# Fitting a minibinder to universal stress protein F

How can a small protein cover exposed greasy side chains while accommodating the polar groups around them? This site on universal stress protein F, from Oceanospirillaceae, poses that problem: its helices and loops mix leucine, isoleucine, methionine and proline with glutamines and charged residues.

Target sequence: MYNKILVALDLQDTPGCEATLQSLNAYITPDMEVELLSVLPGIQMPLVASYLPENIMQEALDSMRAELTQLAAANLPKELEVSIWVTAGKAPKRIVARARDIDADLILIRAMKHGRMEKMMMGSVTAKVVQAADCSVLVAR

Starting binder, 85 residues: MKKYEVFGLKIYKYKLKDENGKPYSRIVIEVYKNGKVRSILEYRDDDDEDDPNNTIKIYDKDGNLLVDEPEDSDFIDFVLFLTRR

The two are predicted to dock like this:
């Protein structure tokens, strides 16, 4: 039985986020703790980053937090203990690291599509998470 | 051309073809401060990540080229995330 669930959501796919949260309702018990996580792509070039608005990363993260809050309110029971975590970086690494930090016993992740690459981005992120995670991983379709 | 305004940026996305008919994207980002353009970032993107034409160029408000570097996929992903709809 799972007690602490980390749900990794791709905010580029709002319908997928809603579907994932709705599917979670079938498994929810009153004692569960759920954390919603979303990862902002980071900027690895400090020189380029210096030409962007001063607080752009924090403003983007604040916007993501607001989006996740609205998704939770719309799709999850009000009595459920839900926390929200937003961060910047590489999605697989951030997901695994956060699962460890909170001692999650399940990672719930939905496939993400990326139109720039021939390979399915879902497979790449999902495969890396499954390979590195210390807990069970459930891949939603 | 698609246009986005977010977090003090104006972002313009163009879908173009090179001289051989190969499709590529041009993304232009105008960074504003106090209602005036502070800098302009330009990125060219195609499906070949090793294409030397895939560079990030940064110009000051007067059009002087300040930066000309190979593209970084993380920067492109960041811009695509900002312009999600």
């Amino acid at each position: 039985m799972y007690n602490k669930i980390l749900v990794a959501l791709d905010l580029q796919d709002t319908p997928g986020c809603e579907a994932t949260l709705q599917s979670l309702n079938a498994y929810i018990t009153p004692d569960m703790e759920v954390e919603l996580l979303s990862v902002l792509p980071g900027i690895q070039m400090p020189l380029v980053a210096s030409y962007l608005p001063e607080n752009i990363m924090q403003e983007a993260l604040d916007s993501m937090r607001a989006e996740l809050t609205q998704l939770a309110a719309a799709n999850l029971p009000k009595e459920l203990e839900v926390s929200i975590w937003v961060t910047a970086g590489k999605a697989p690494k951030r997901i695994v690291a956060r699962a460890r930090d909170i001692d999650a016993d399940l990672i719930l992740i939905r496939a993400m599509k990326h139109g720039r690459m021939e390979k399915m981005m879902m497979g790449s992120v999902t495969a890396k998470v499954v390979q590195a995670a210390d807990c069970s991983v459930l891949v939603a379709r | 051309m698609k246009k986005y305004e977010v977090f003090g940026l104006k972002i313009y996305k163009y879908k173009l073809k090179d001289e051989n008919g190969k499709p590529y994207s041009r993304i232009v980002i105008e960074v504003y401060k106090n209602g005036k353009v502070r800098s302009i970032l330009e990125y060219r993107d195609d499906d070949d990540e090793d294409d030397p034409n895939n560079t990030i160029k940064i110009y000051d408000k007067d059009g002087n080229l300040l930066v000309d570097e190979p593209e970084d996929s993380d920067f492109i992903d960041f811009v695509l995330f900002l312009t999600r709809r």

Every structure and outcome here comes from comparing computer-predicted interfaces, and none is measured. Each variant is made from the best design so far, the incumbent, and judged against it. Replacements carry forward only when their variant becomes the incumbent.

## Variant 1

Q: Binder Ile58, a strand residue resting on target Val48 and Tyr51, becomes Ser. Pro70, which grazes target Met45, becomes Trp. Is it true that predicted recognition suffers?

A: True, and severely. No reliable bound arrangement emerges, so there are no new contacts to read. Serine probably leaves a hydrophobic patch uncovered, though the bulky tryptophan may contribute.

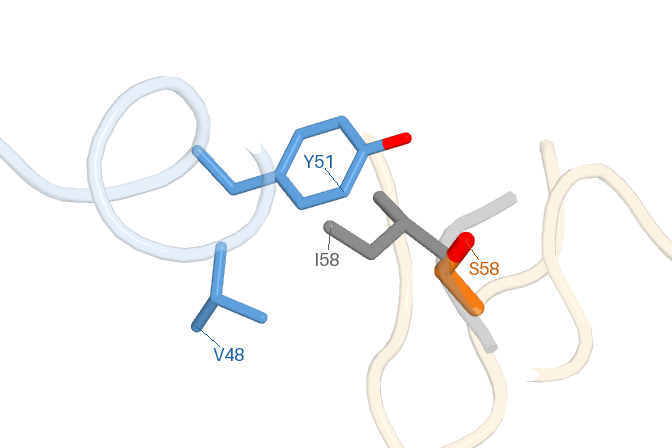
Ile58 to Ser, with the old side chain gray, the new one orange, and target Val48 and Tyr51 blue. Dashes in these pictures mark polar contacts in a single prediction; the description keeps to bonds found in a majority of the models.

## Variant 2

Q: Binder Asp72 lies against target Met45, and helix residue Phe78 against target Leu40, Ile43, Ile56 and Met57. Is Asp72 to Tyr with Phe78 to Met better, worse or a tie?

A: Worse, in the prediction. Tyr72 still meets Met45, but Met78 retains only Ile43. A flexible chain seems to fill this hollow less well than a broad ring, although the two replacements are not separated.

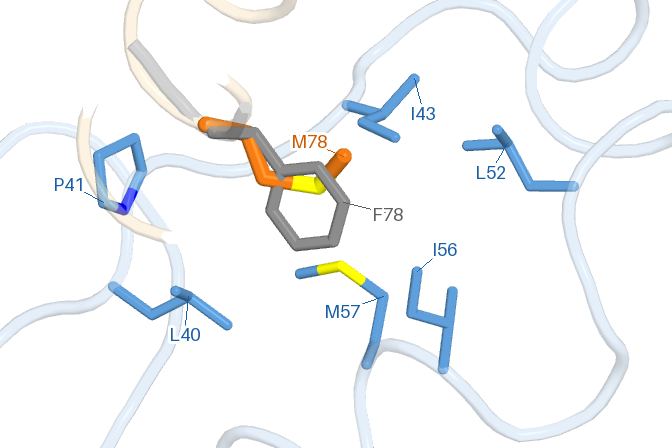
Phe78 to Met, among target Leu40, Ile43, Ile56 and Met57.

## Variant 3

Q: Binder Glu49 has no lasting target contact, while helix residue Phe81 touches target Leu11, Gln12, Leu40, Pro41 and Met64. Can Glu49 to Asp with Phe81 to Tyr be regarded as beneficial?

A: No, predicted engagement is about the same. Asp49 stays out of the interface, and Tyr81 keeps Leu40 and Met64. Retaining an aromatic ring may be enough here.

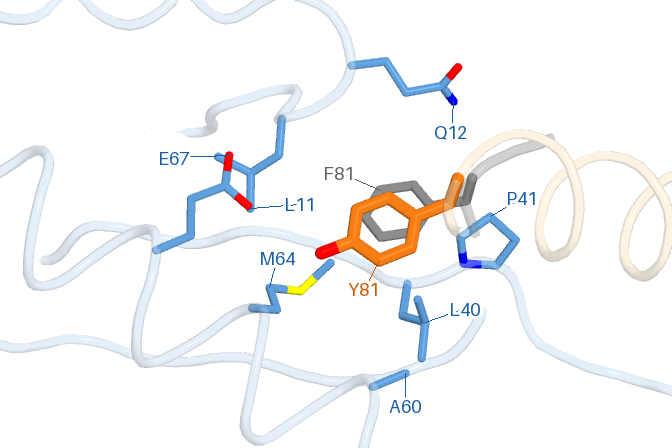
Phe81 to Tyr, with target Leu11, Gln12, Leu40, Pro41 and Met64.

## Variant 4

Q: Binder strand residue Leu41 only brushes target Val48, Tyr51 and Leu52. Does Leu41 to Tyr reduce the predicted hold?

A: No, the hold is essentially unaffected. Tyr41 settles against those residues and hydrogen-bonds to the Val48 backbone. The added contacts bring no clear gain, perhaps because burying a hydroxyl costs its bonds to water.

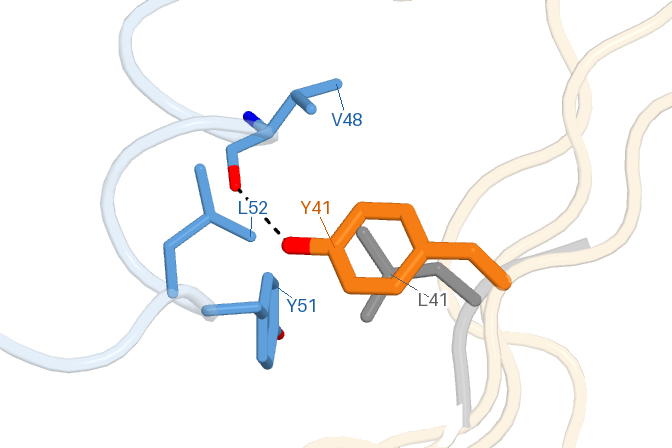
Leu41 to Tyr, beside target Val48, Tyr51 and Leu52.

## Variant 5

Q: Binder Leu66 leans on target Tyr51, and Asp77 on target Pro41. Leu66 to Gln with Asp77 to Gly would impair recognition: true?

A: Not true; modelled recognition stays steady. Gln66 still reaches Tyr51, while Gly77 only skims target Gln12 and Pro41. Neither original side chain appears essential.

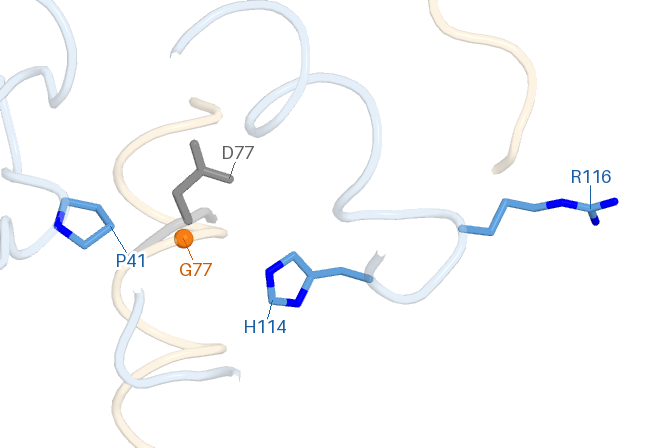
Asp77 to Gly, with target Pro41, His114 and Arg116.

## Variant 6

Q: Binder strand residue Arg38 makes glancing contact with target Ser50, Tyr51 and Leu52. How would you tag Arg38 to Tyr: better, worse or tie?

A: Better, by a large predicted margin, and this becomes the incumbent. Tyr38 lies against Tyr51, and binder Phe75 gains target Leu52. A ring probably suits this uncharged patch better than arginine, whose charge prefers water.

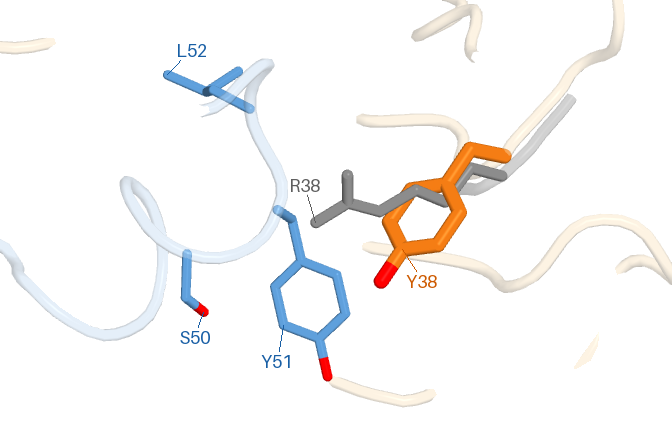
Arg38 to Tyr, beside target Ser50, Tyr51 and Leu52.

## Variant 7

Q: Binder Leu41 lightly touches target Val48 and Leu52, as helix residue Leu82 does target Ile56 and Ala60. Is Leu41 to Arg with Leu82 to Phe beneficial?

A: No, it is highly detrimental to predicted engagement. Phe82 reaches target Leu40, Ala60 and Met64, but Arg41 finds no stable partner, and binder Ser39 loses its hydrogen bond to the target Tyr51 backbone. Either a charge beside a greasy patch or the larger ring could be shifting the fit.

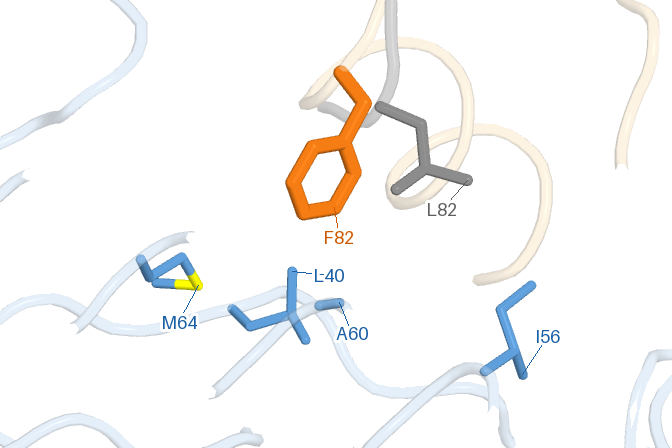
Leu82 to Phe, among target Leu40, Ile56, Ala60 and Met64.

## Variant 8

Q: Binder Val67 contacts target Leu47 and Tyr51. Loop residue Arg84 touches target Leu11 and Gln12, hydrogen-bonds to the Leu11 backbone and forms a salt bridge with target Glu67. Does Val67 to Gln with Arg84 to Phe loosen the hold?

A: Yes, the computed hold is reduced. Gln67 keeps the valine's partners, but Phe84 retains only Gln12. The loss of arginine's polar bonds is a plausible cause, though glutamine may share responsibility.

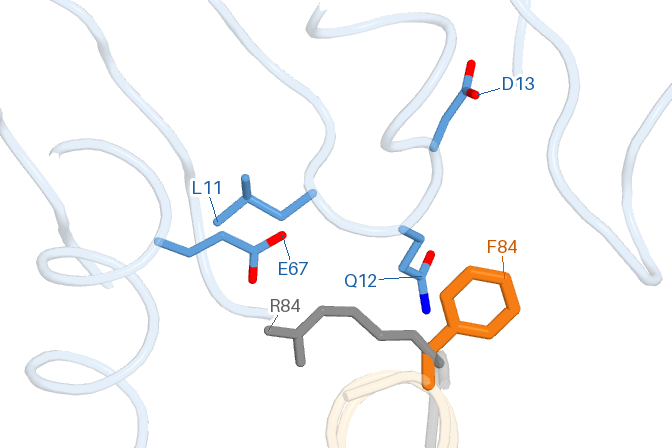
Arg84 to Phe, with target Leu11, Gln12, Asp13 and Glu67.

## Variant 9

Q: Binder helix residue Ser73 has no persistent contact with the target. Ser73 to Trp would impair recognition: true or not?

A: True, predicted recognition is impaired. Trp73 finds no partner either, while binder Ser39 loses its hydrogen bond and other contacts rearrange. The effect seems indirect, and the contacts do not clearly explain it.

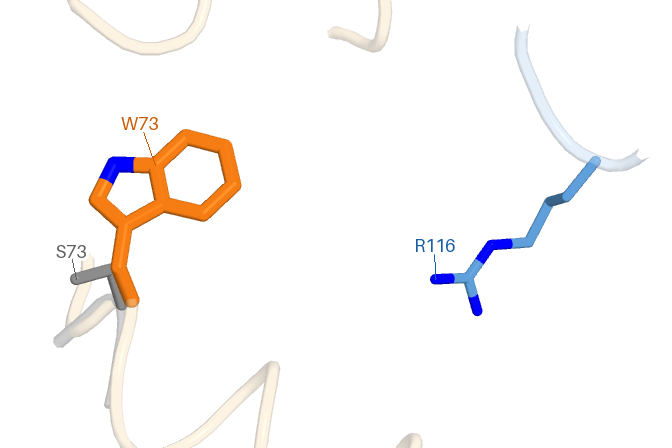
Ser73 to Trp, shown with target Arg116.

## Variant 10

Q: On the binder helix, Phe75 covers target Val48 and Leu52, and Asp77 meets target Pro41. Which tag fits Phe75 to Leu with Asp77 to Trp: better, worse or tie?

A: Far worse, as modelled. Leu75 keeps only Val48. Trp77 spreads over target Gln12, Pro41, Met117 and Met121, while binder Phe81 loses target Leu11 and Pro41. Leucine may be too small, and tryptophan may crowd its neighbour a helical turn away.

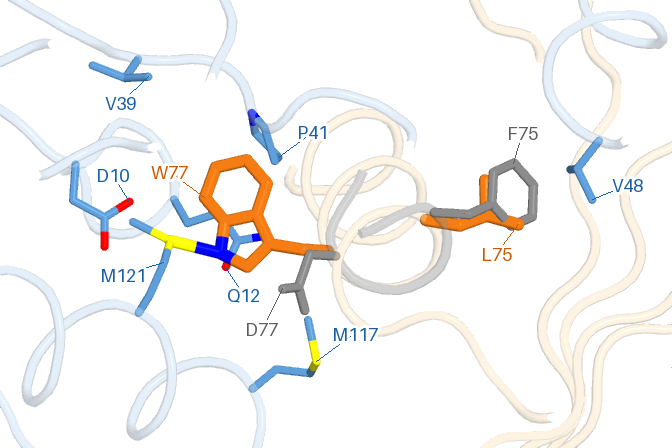
Asp77 to Trp and Phe75 to Leu, with target Gln12, Pro41, Val48, Met117 and Met121.

## Variant 11

Q: Binder loop residue Glu71 lacks a regular target partner, and helix residue Leu80 grazes target Gln12 and Arg116. Does engagement benefit from Glu71 to Leu with Leu80 to Asn?

A: Yes, a benefit is predicted, and both enter the incumbent. Leu71 just brushes target Met45, and Asn80 target Gln12. Binder Ile56 and Phe75 now reach Met45, and binder Arg85 settles against target Glu67. The gain may come from this resettling, and neither replacement can claim it alone.

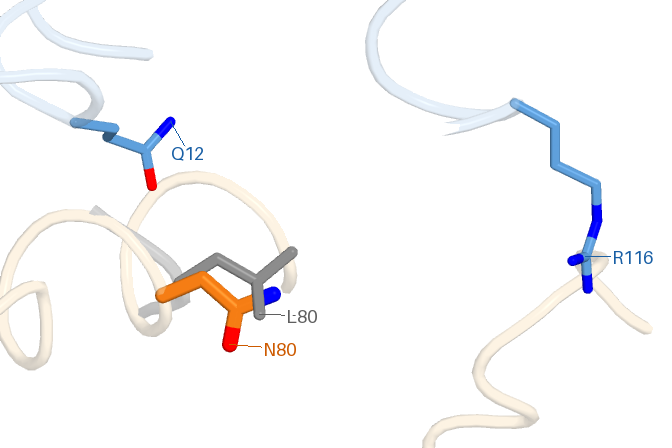
Leu80 to Asn, near target Gln12 and Arg116.

## Variant 12

Q: The binder's terminal Arg85 rests on target Glu67 and forms a salt bridge with it. Does Arg85 to Lys weaken the hold?

A: No, the expected hold is about the same. Lys85 gives up the packing but keeps the salt bridge, suggesting that either positive side chain serves.

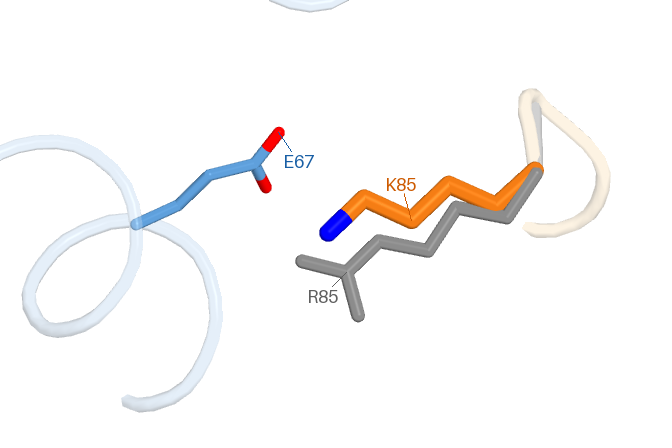
Arg85 to Lys, beside target Glu67.

## Variant 13

Q: Binder Asp74 touches target Gln44 and pairs with target Lys90, while Arg84 touches target Leu11 and Gln12 and pairs with Glu67. Is it true that Asp74 to Pro with Arg84 to Lys impairs recognition?

A: True, according to the prediction. Both salt bridges disappear, leaving Pro74 skimming target Pro41, Gly42 and Gln44, and Lys84 skimming Gln12. Proline has no charge and lysine may lack the reach, so either could be responsible.

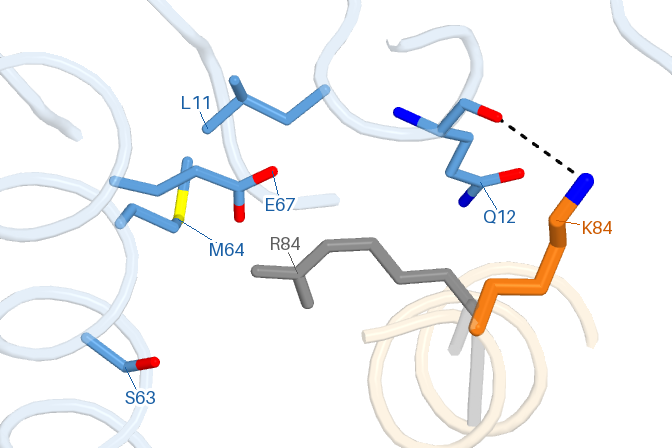
Arg84 to Lys, with target Leu11, Gln12 and Glu67.

## Variant 14

Q: Binder loop residue Gly8 hardly reaches target Pro53, and Phe75 now sits on target Met45 and Val48. Is Gly8 to Ala with Phe75 to Leu better, worse or a tie?

A: The prediction is worse. Ala8 gains a firmer contact with Pro53, but Leu75 merely grazes Val48. Both variants carrying Leu75 fall behind, which suggests that the ring matters, although neither isolates it.

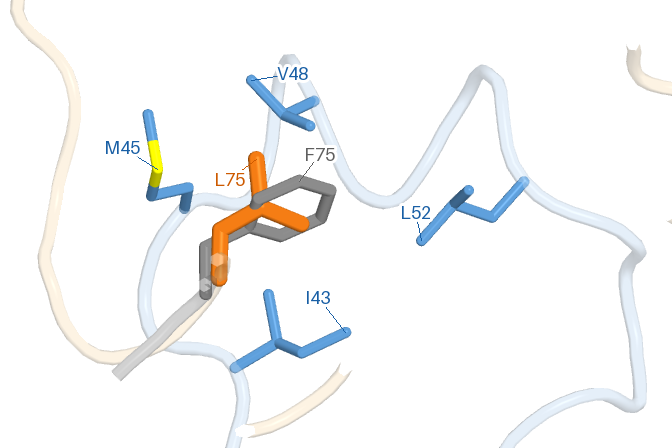
Phe75 to Leu, among target Ile43, Met45, Val48 and Leu52.

## Variant 15

Q: Binder loop residue Phe7 lies across target Ile56, Glu59 and Ala60, and Phe81 fills its site between target Leu11, Leu40 and Met64. Can Phe7 to Asp with Phe81 to Leu be considered helpful?

A: No, it is detrimental to modelled engagement. Asp7 loses the packing and puts a negative charge near Glu59, while Leu81 no longer reaches Met64. Repulsion and reduced hydrophobic cover may both contribute.

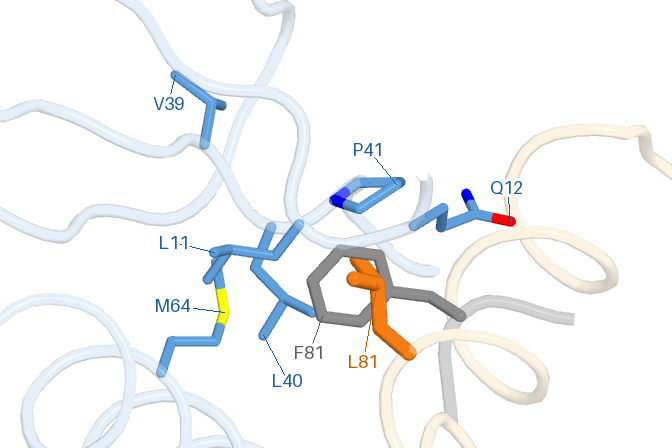
Phe81 to Leu, with target Leu11, Gln12, Leu40, Pro41 and Met64.

## Variant 16

Q: Binder strand residue Leu9 contacts target Pro53 and Ile56, and Phe81 occupies the same site as before. Does Leu9 to Ala with Phe81 to Asp lessen the hold?

A: Yes, the predicted hold is reduced. Ala9 keeps only Pro53, and Asp81 only target Leu40 and Pro41. Both side chains shrink, and a carboxylate is probably costly in such nonpolar surroundings.

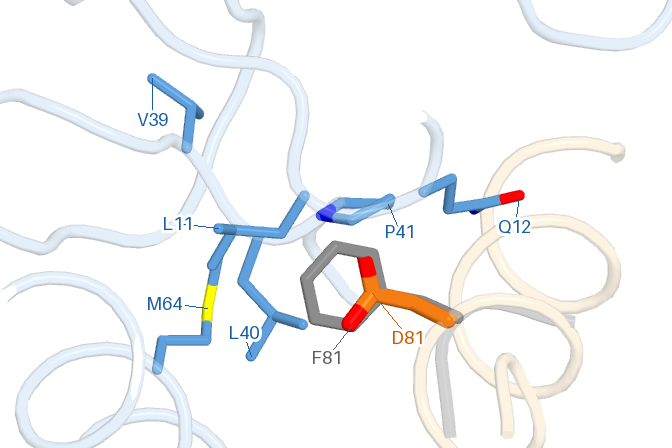
Phe81 to Asp, among target Leu11, Gln12, Leu40, Pro41 and Met64.

## Variant 17

Q: Binder Ile58 still rests on target Val48 and Tyr51. Ile58 to Tyr would impair recognition: true?

A: True, predicted recognition falls sharply. Tyr58 keeps Tyr51 but loses Val48, and binder Asp74 no longer lies against target Gln44. The long ring probably fits poorly in a space suited to a compact, branched side chain.

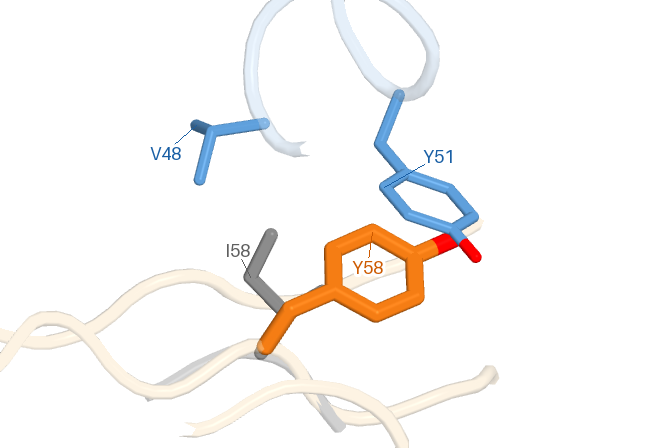
Ile58 to Tyr, beside target Val48 and Tyr51.

## Variant 18

Q: Binder loop residue Asp72 touches target Met45, and Arg85 pairs with target Glu67. Would you tag Asp72 to Lys with Arg85 to Lys as better, worse or a tie?

A: Better, as computed, and both join the incumbent. Lys72 lies along target Gln44 and Met45, Lys85 keeps the salt bridge, and binder Phe75 gains target Ile43. Since Arg85 to Lys alone ties, Lys72 likely supplies the gain, perhaps because its longer chain covers more of the target loop.

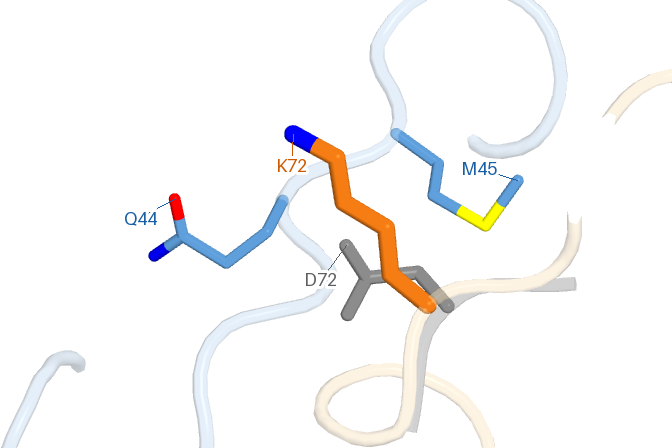
Asp72 to Lys, beside target Gln44 and Met45.

## What this target wants from a binder

The best design overall is variant 18: MKKYEVFGLKIYKYKLKDENGKPYSRIVIEVYKNGKVYSILEYRDDDDEDDPNNTIKIYDKDGNLLVDEPLKSDFIDFVNFLTRK

It carries Arg38 to Tyr, Glu71 to Leu, Asp72 to Lys, Leu80 to Asn and Arg85 to Lys. Its interface is modelled with confidence and ranks far above the starting one.

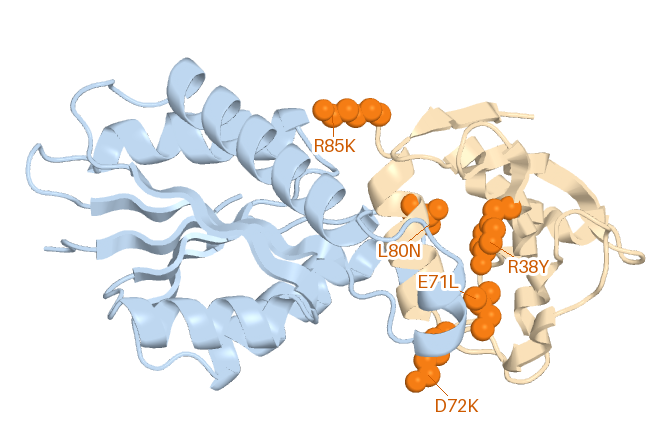
The whole final complex, with the target pale blue, the binder pale orange, and side chains that differ from the start as orange spheres.

The predictions favor aromatic rings at binder helix positions 75, 78 and 81, covering the hydrophobic surface around target Leu40, Ile43, Val48 and Met64. Binder Phe7 and Leu9 extend that cover around target Ile56, though the evidence for all these positions comes from paired replacements. Near target Tyr51, the preference is for compact isoleucine at binder position 58 and tyrosine over arginine at 38, even though Tyr38 is not among the final design's main contacts.

At the rim, the predictions favor binder Lys72 along target Gln44 and Met45, Asp74 opposite target Lys90, and Arg84 plus a positive residue at 85 opposite target Glu67. They disfavor variants that shrink the core rings, put charge against greasy patches or an acid beside target Glu59, or add bulk at binder positions 58 or 73. An extra contact seems to be worth little unless it suits the fit already there.